# Mutating a minibinder against 2-amino-4-hydroxy-6-hydroxymethyldihydropteridine pyrophosphokinase

The target is bacterial 2-amino-4-hydroxy-6-hydroxymethyldihydropteridine pyrophosphokinase.

Target sequence: MAEQVKHKVFIALGSNLGDREKNILDAINYMIEEGIDIIGISSIIETAPYGLTEQPSFLNCVVEGITNFSPRELLFILLDIERRLLRVRTIRWGPRTIDLDIIFYDDLIIDEPDLKIPHPDMQNRIFVLKPLSEIAPNFVHPVLRKTIKALLDELEEGK

Starting binder sequence: MDERDLESPESRREMRELWRKVRENPEDPEILEEAERAVYRRVEIAVREGQPIRFPEGTARVLALVRRARR

All structures and outcomes here are computed rather than measured, with each effect judged by comparing predicted interfaces.

## Candidate 1: V43F + T59K

V43, in the binder's second helix, nestles against target L25, I28 and I41. T59, in its third helix, grazes target I32, D37 and I38.

The predicted verdict on V43F + T59K is a large setback, so the starting design remains the parent sequence, the one each candidate builds on. No reliable binding arrangement emerges. Phenylalanine may be too bulky for valine's hydrophobic niche, though the lysine could also be responsible.

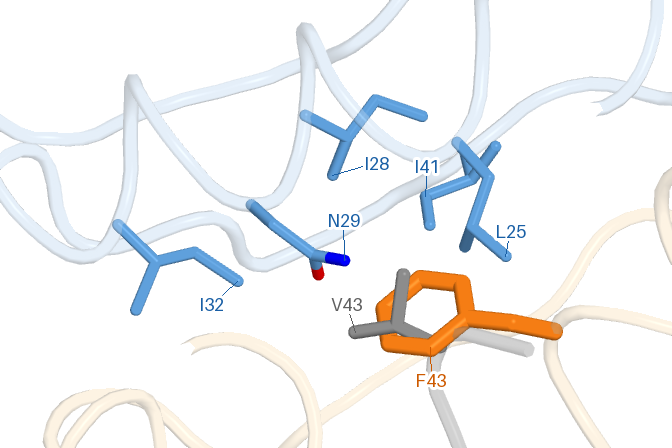
V43F beside target L25, I28 and I41, with the old side chain gray, the new one orange and target residues blue. Dashes in these pictures mark polar contacts in a single prediction; the text goes by what most predictions agree on, which may be fewer bonds.

## Candidate 2: P52L + R54L

Binder loop residue P52 rests against target S42, while R54, on the binder's strand, forms a salt bridge with target E64.

With P52L + R54L, affinity is expected to fall sharply. The binder's placement becomes uncertain. Leucine cannot replace the charge pair, and losing proline may loosen the approach to the strand.

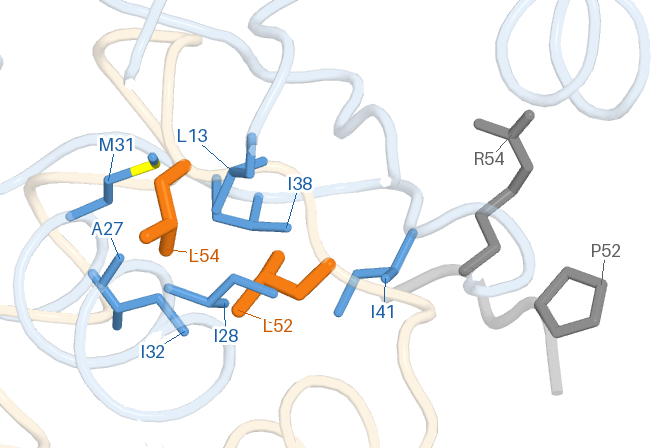
P52L + R54L laid onto the parent's pose, with target residues including I28, I32, I38 and I41.

## Candidate 3: A60R + R61E

In the binder's third helix, A60 lies against target G35 and D37 and hydrogen-bonds to D37 through its backbone. Its neighbor R61 only brushes D37.

In the modelled complex, A60R + R61E is an affinity-reducing change. R60 touches target D37 and I66, but the G35 contact and the hydrogen bond are gone. A long side chain plausibly keeps this end of the helix from sitting close, although R61E's share cannot be separated.

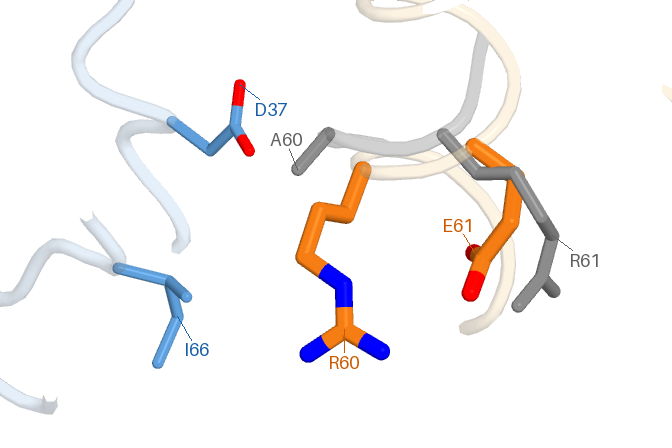
A60R + R61E near target D37 and I66, with the old binder laid onto the new pose.

## Candidate 4: V47L + R67E

V47, in the binder's second helix, fits among target E21, I24, L25 and I44. R67, in its third, leans on target E33 and hydrogen-bonds to that residue's backbone.

With V47L + R67E in place, the binder is predicted to fall far short of the parent sequence. Its contacts cannot be assigned reliably. Leucine may overfill a snug site, and glutamate could be repelled by E33.

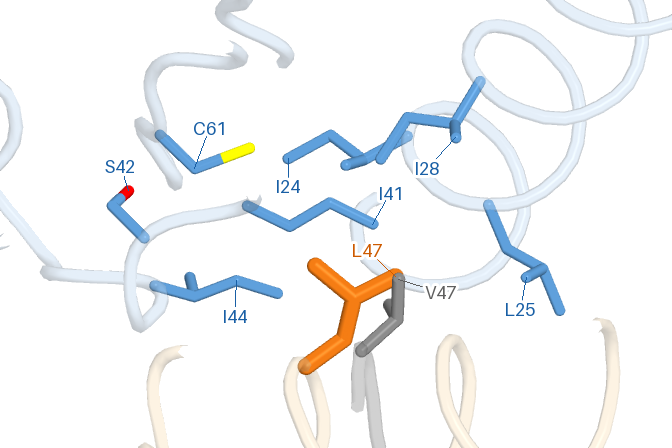
V47L among target residues including I24, L25, I28 and I44.

## Candidate 5: E57M + G58Y

Both positions lie in the loop after the binder's strand. E57 skims target I66, and the G58 backbone hydrogen-bonds to target D37.

E57M + G58Y seems to diminish predicted affinity, and the complex has no well-defined arrangement. Glycine permits backbone angles that other residues resist, so tyrosine may distort the turn into the third helix.

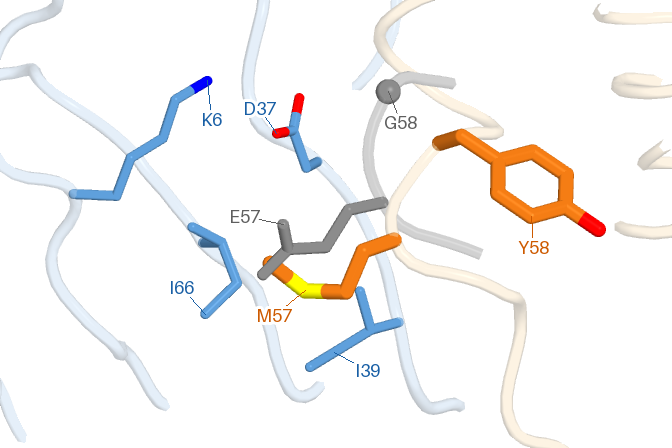
E57M + G58Y with target K6, D37, I39 and I66.

## Candidate 6: Y40F + R67F

Y40, in the binder's second helix, contacts target N29, while binder R67 bonds to the backbone of target E33.

In summary, Y40F + R67F is a major computed setback. The binder finds no dependable placement. Both mutations remove hydrogen-bonding groups, which probably suits these polar target neighbors poorly.

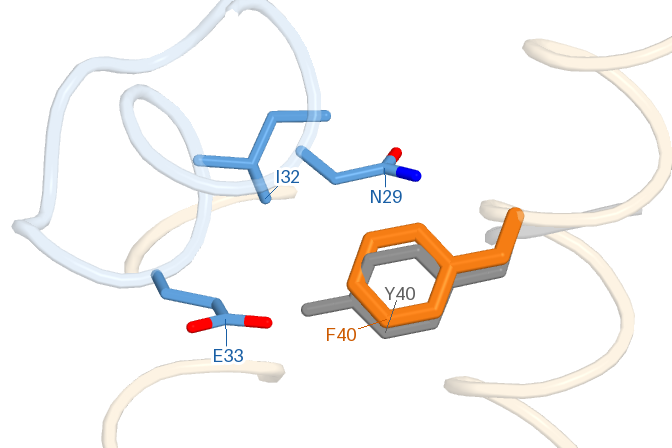
Y40F beside target N29, I32 and E33.

## Candidate 7: A46P + R67S

A46 sits in the binder's second helix without a lasting target contact. Binder R67 reaches target E33.

Given A46P + R67S, affinity is predicted to drop steeply, and the binding geometry is unresolved. Proline lacks the backbone NH that a helix needs, so it could disturb the fold without touching the target. Serine is also probably too short to reach E33.

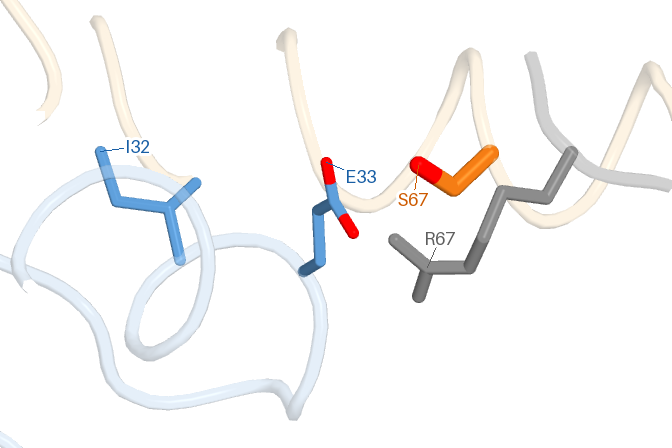
R67S near target I32 and E33, with the variant laid onto the parent's pose.

## Candidate 8: A46L + E57N

Neither binder residue does much directly: helical A46 has no consistent target partner, and loop residue E57 only grazes target I66.

For the modelled complex, A46L + E57N is a strongly affinity-reducing change. No trustworthy arrangement appears, and the old contacts do not explain why. One possibility is that leucine crowds its neighbors within the binder.

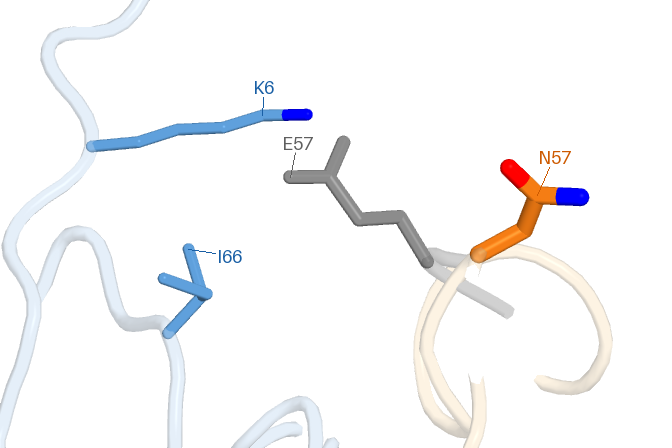
E57N with target K6 and I66.

## Candidate 9: V43S + R54N

Binder V43 occupies the patch formed by target L25, I28 and I41, and binder R54 pairs with target E64.

Carrying V43S + R54N, the binder is expected to underperform the parent sequence by a wide margin. Where it would sit is unclear. Small, polar serine is likely a poor cover for a hydrophobic patch, and neutral asparagine cannot form a salt bridge. Either loss could account for the result.

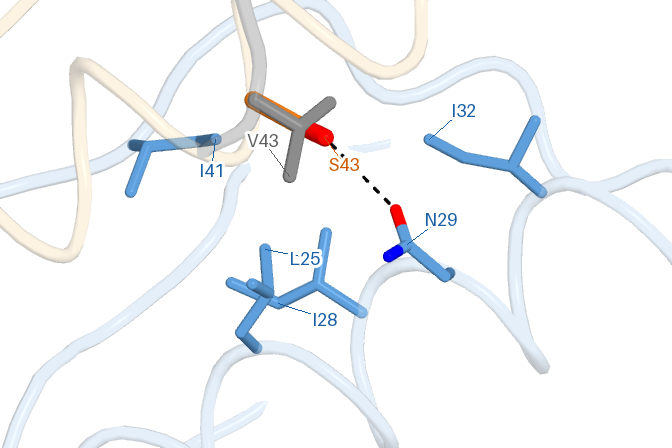
V43S facing target residues including L25, I28 and I41.

## Candidate 10: I53L + E57F

I53, on the binder's strand, meets target I41 through both packing and a backbone-to-backbone hydrogen bond. Binder E57 lies at the fringe, by target I66.

I53L + E57F is predicted to enhance affinity, and both mutations enter the parent sequence. L53 keeps both interactions with I41, while F57 lightly touches target I38 and I39. Elsewhere, binder G50 gains a backbone-to-backbone hydrogen bond with target I44, binder P52 meets target E134, and binder T59 settles against target I32. The benefit may come from better seating of the whole segment, but neither mutation can be credited alone.

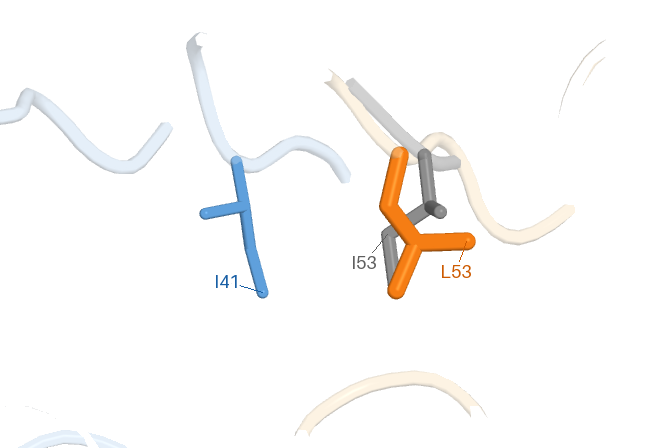
I53L against target I41.

## Candidate 11: F57H + L63V

Binder loop residue F57 brushes target I38 and I39. L63, in the binder's third helix, rests on target I32 and E33.

The prediction for F57H + L63V is a setback. H57 lies against I39, and V63 keeps both partners. Binder Y40 and G58 gain hydrogen bonds to target E33 and D37, respectively, but the bond from binder G50 to target I44 disappears. That lost backbone pairing may outweigh the additions.

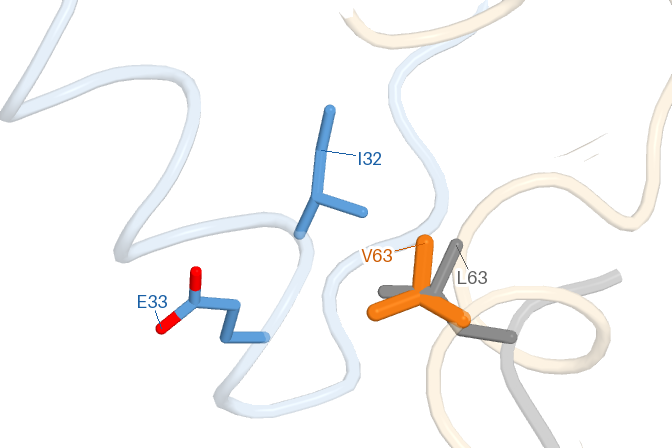
L63V beside target I32 and E33.

## Candidate 12: R48L + L53G

R48, in the binder's second helix, makes glancing contact with target E21 and L25. Binder L53 presses against target I41 and pairs with its backbone.

After R48L + L53G, affinity is expected to decrease greatly. L48 contacts E21, and G53 keeps the backbone bond but has no side chain to pack. Binder A46 and F55 now touch target I41, F55 also touches target I39, and binder G50 loses its bond to target I44. Glycine probably leaves a gap and a floppier strand, for which its neighbors compensate poorly.

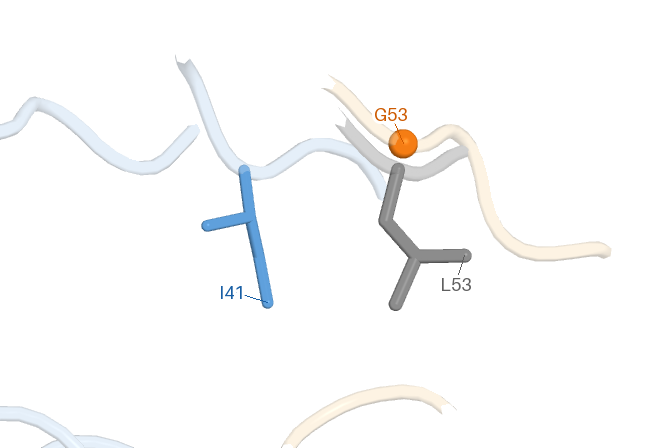
L53G next to target I41.

## Candidate 13: R48V + F55W

Binder R48 skims target E21 and L25, while F55, on the binder's strand, pairs backbone to backbone with target I39.

Within the predicted complex, R48V + F55W is a severely affinity-reducing change. The binder cannot be placed with confidence. Tryptophan's larger ring might push the strand out of alignment, or valine might weaken the helix.

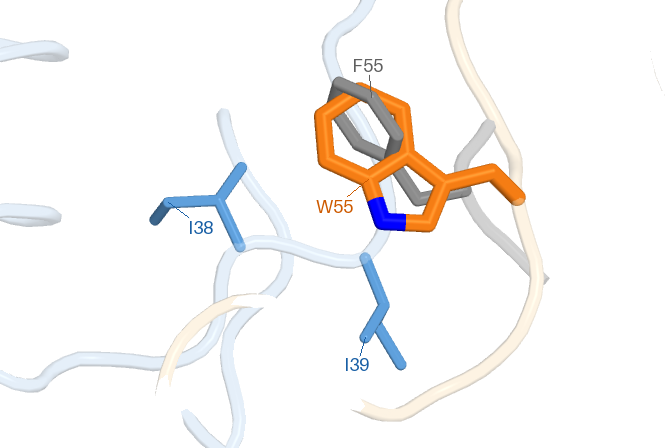
F55W alongside target I38 and I39.

## Candidate 14: V39A + L63K

V39, in the binder's second helix, just reaches target I32. Binder L63 covers target I32 and E33.

With V39A + L63K in place, the binder is predicted to bind far more weakly than the parent sequence. No convincing complex forms. Shrinking one hydrophobic side chain and charging another may undermine packing around I32 or between the binder's own helices.

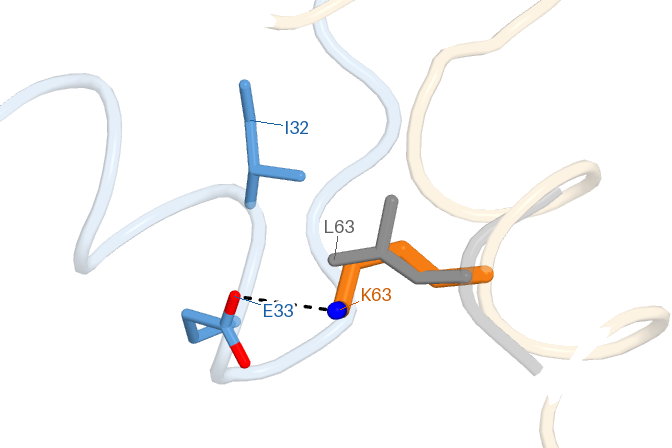
L63K near target I32 and E33.

## Candidate 15: R61E + L63I

Both positions belong to the binder's third helix, where R61 grazes target D37 and L63 contacts target I32 and E33.

R61E + L63I appears to raise computed affinity, and both mutations join the parent sequence. The E61 backbone hydrogen-bonds to D37, while I63 only brushes I32. Binder A60 gains contacts with target I32 and I36, and binder Y40 hydrogen-bonds to target E33.

Glutamate often stabilizes the start of a helix, and the pair may let this one sit closer. R61E also appears in candidate 3, which suggests, without proving, that A60R is the liability there.

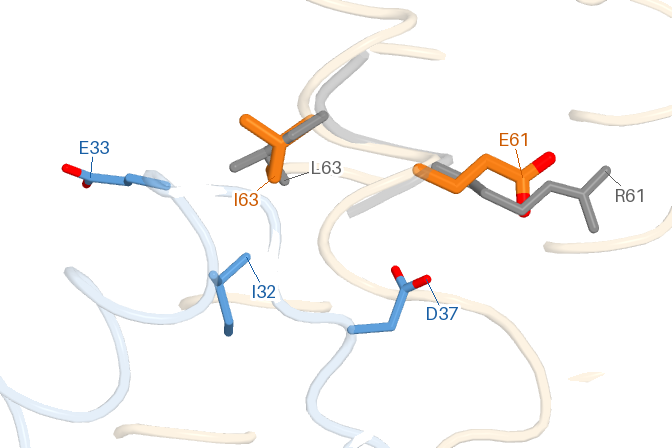
R61E + L63I with target I32, E33 and D37.

## Candidate 16: L53Q + G58R

Binder L53 lies against target I41 and bonds to its backbone. Binder loop residue G58 makes faint contact with target D37.

The computed result for L53Q + G58R is a large setback. Q53 retains the backbone bond but loses the packing, and R58 touches D37 while approaching the like charge of target K6. New contacts, including a salt bridge from binder R67 to target E33, do not make up the difference. Lost hydrophobic contact, as with L53G, and charge repulsion are both plausible causes.

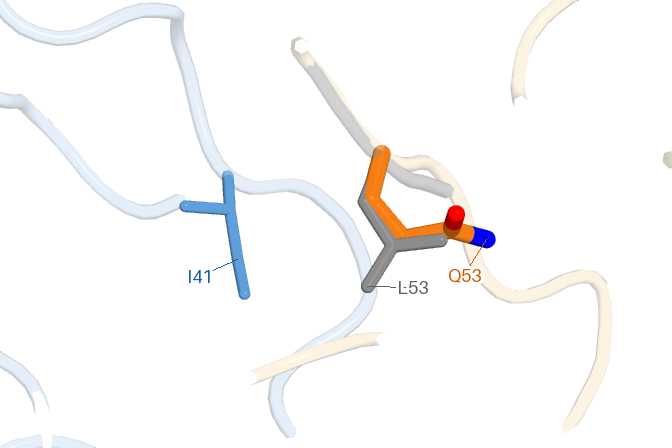
L53Q beside target I41.

## The design with I53L + E57F + R61E + L63I

The best design overall is candidate 15, which is predicted to bind far better than the starting binder.

Final sequence: MDERDLESPESRREMRELWRKVRENPEDPEILEEAERAVYRRVEIAVREGQPLRFPFGTAEVIALVRRARR

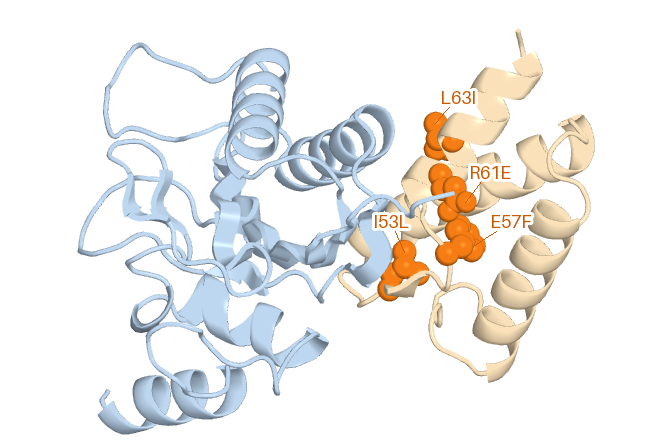
The whole final complex, with the target pale blue, the binder pale orange and the side chains of I53L + E57F + R61E + L63I as orange spheres.

## What this target wants from a binder

The predictions favor backbone pairing along the target's strand and the adjoining loop, with binder G50, L53 and F55 bonded to target I44, I41 and I39, respectively. Position 53 appears to need a hydrophobic side chain to cover I41, and position 54 a positive charge for target E64. Binder P52 supports this stretch against target S42, S43 and E134.

On the binder's second helix, they favor compact hydrophobic residues at 43 and 47 for the patch around target L25, and a tyrosine at 40 that can hydrogen-bond to target E33. The third helix does best with the backbone of residues 59 to 61 bonded to target D37, a small residue at 60, leucine or isoleucine at 63, and arginine at 67.

Since every candidate changes two residues, these single-position preferences remain inferences. The predictions argue against resizing the binder's valines at 43 and 47, stripping hydrophobic character from 53 or 63, adding bulk at 55, 58 or 60, removing the arginines at 54 and 67, or putting proline inside the second helix.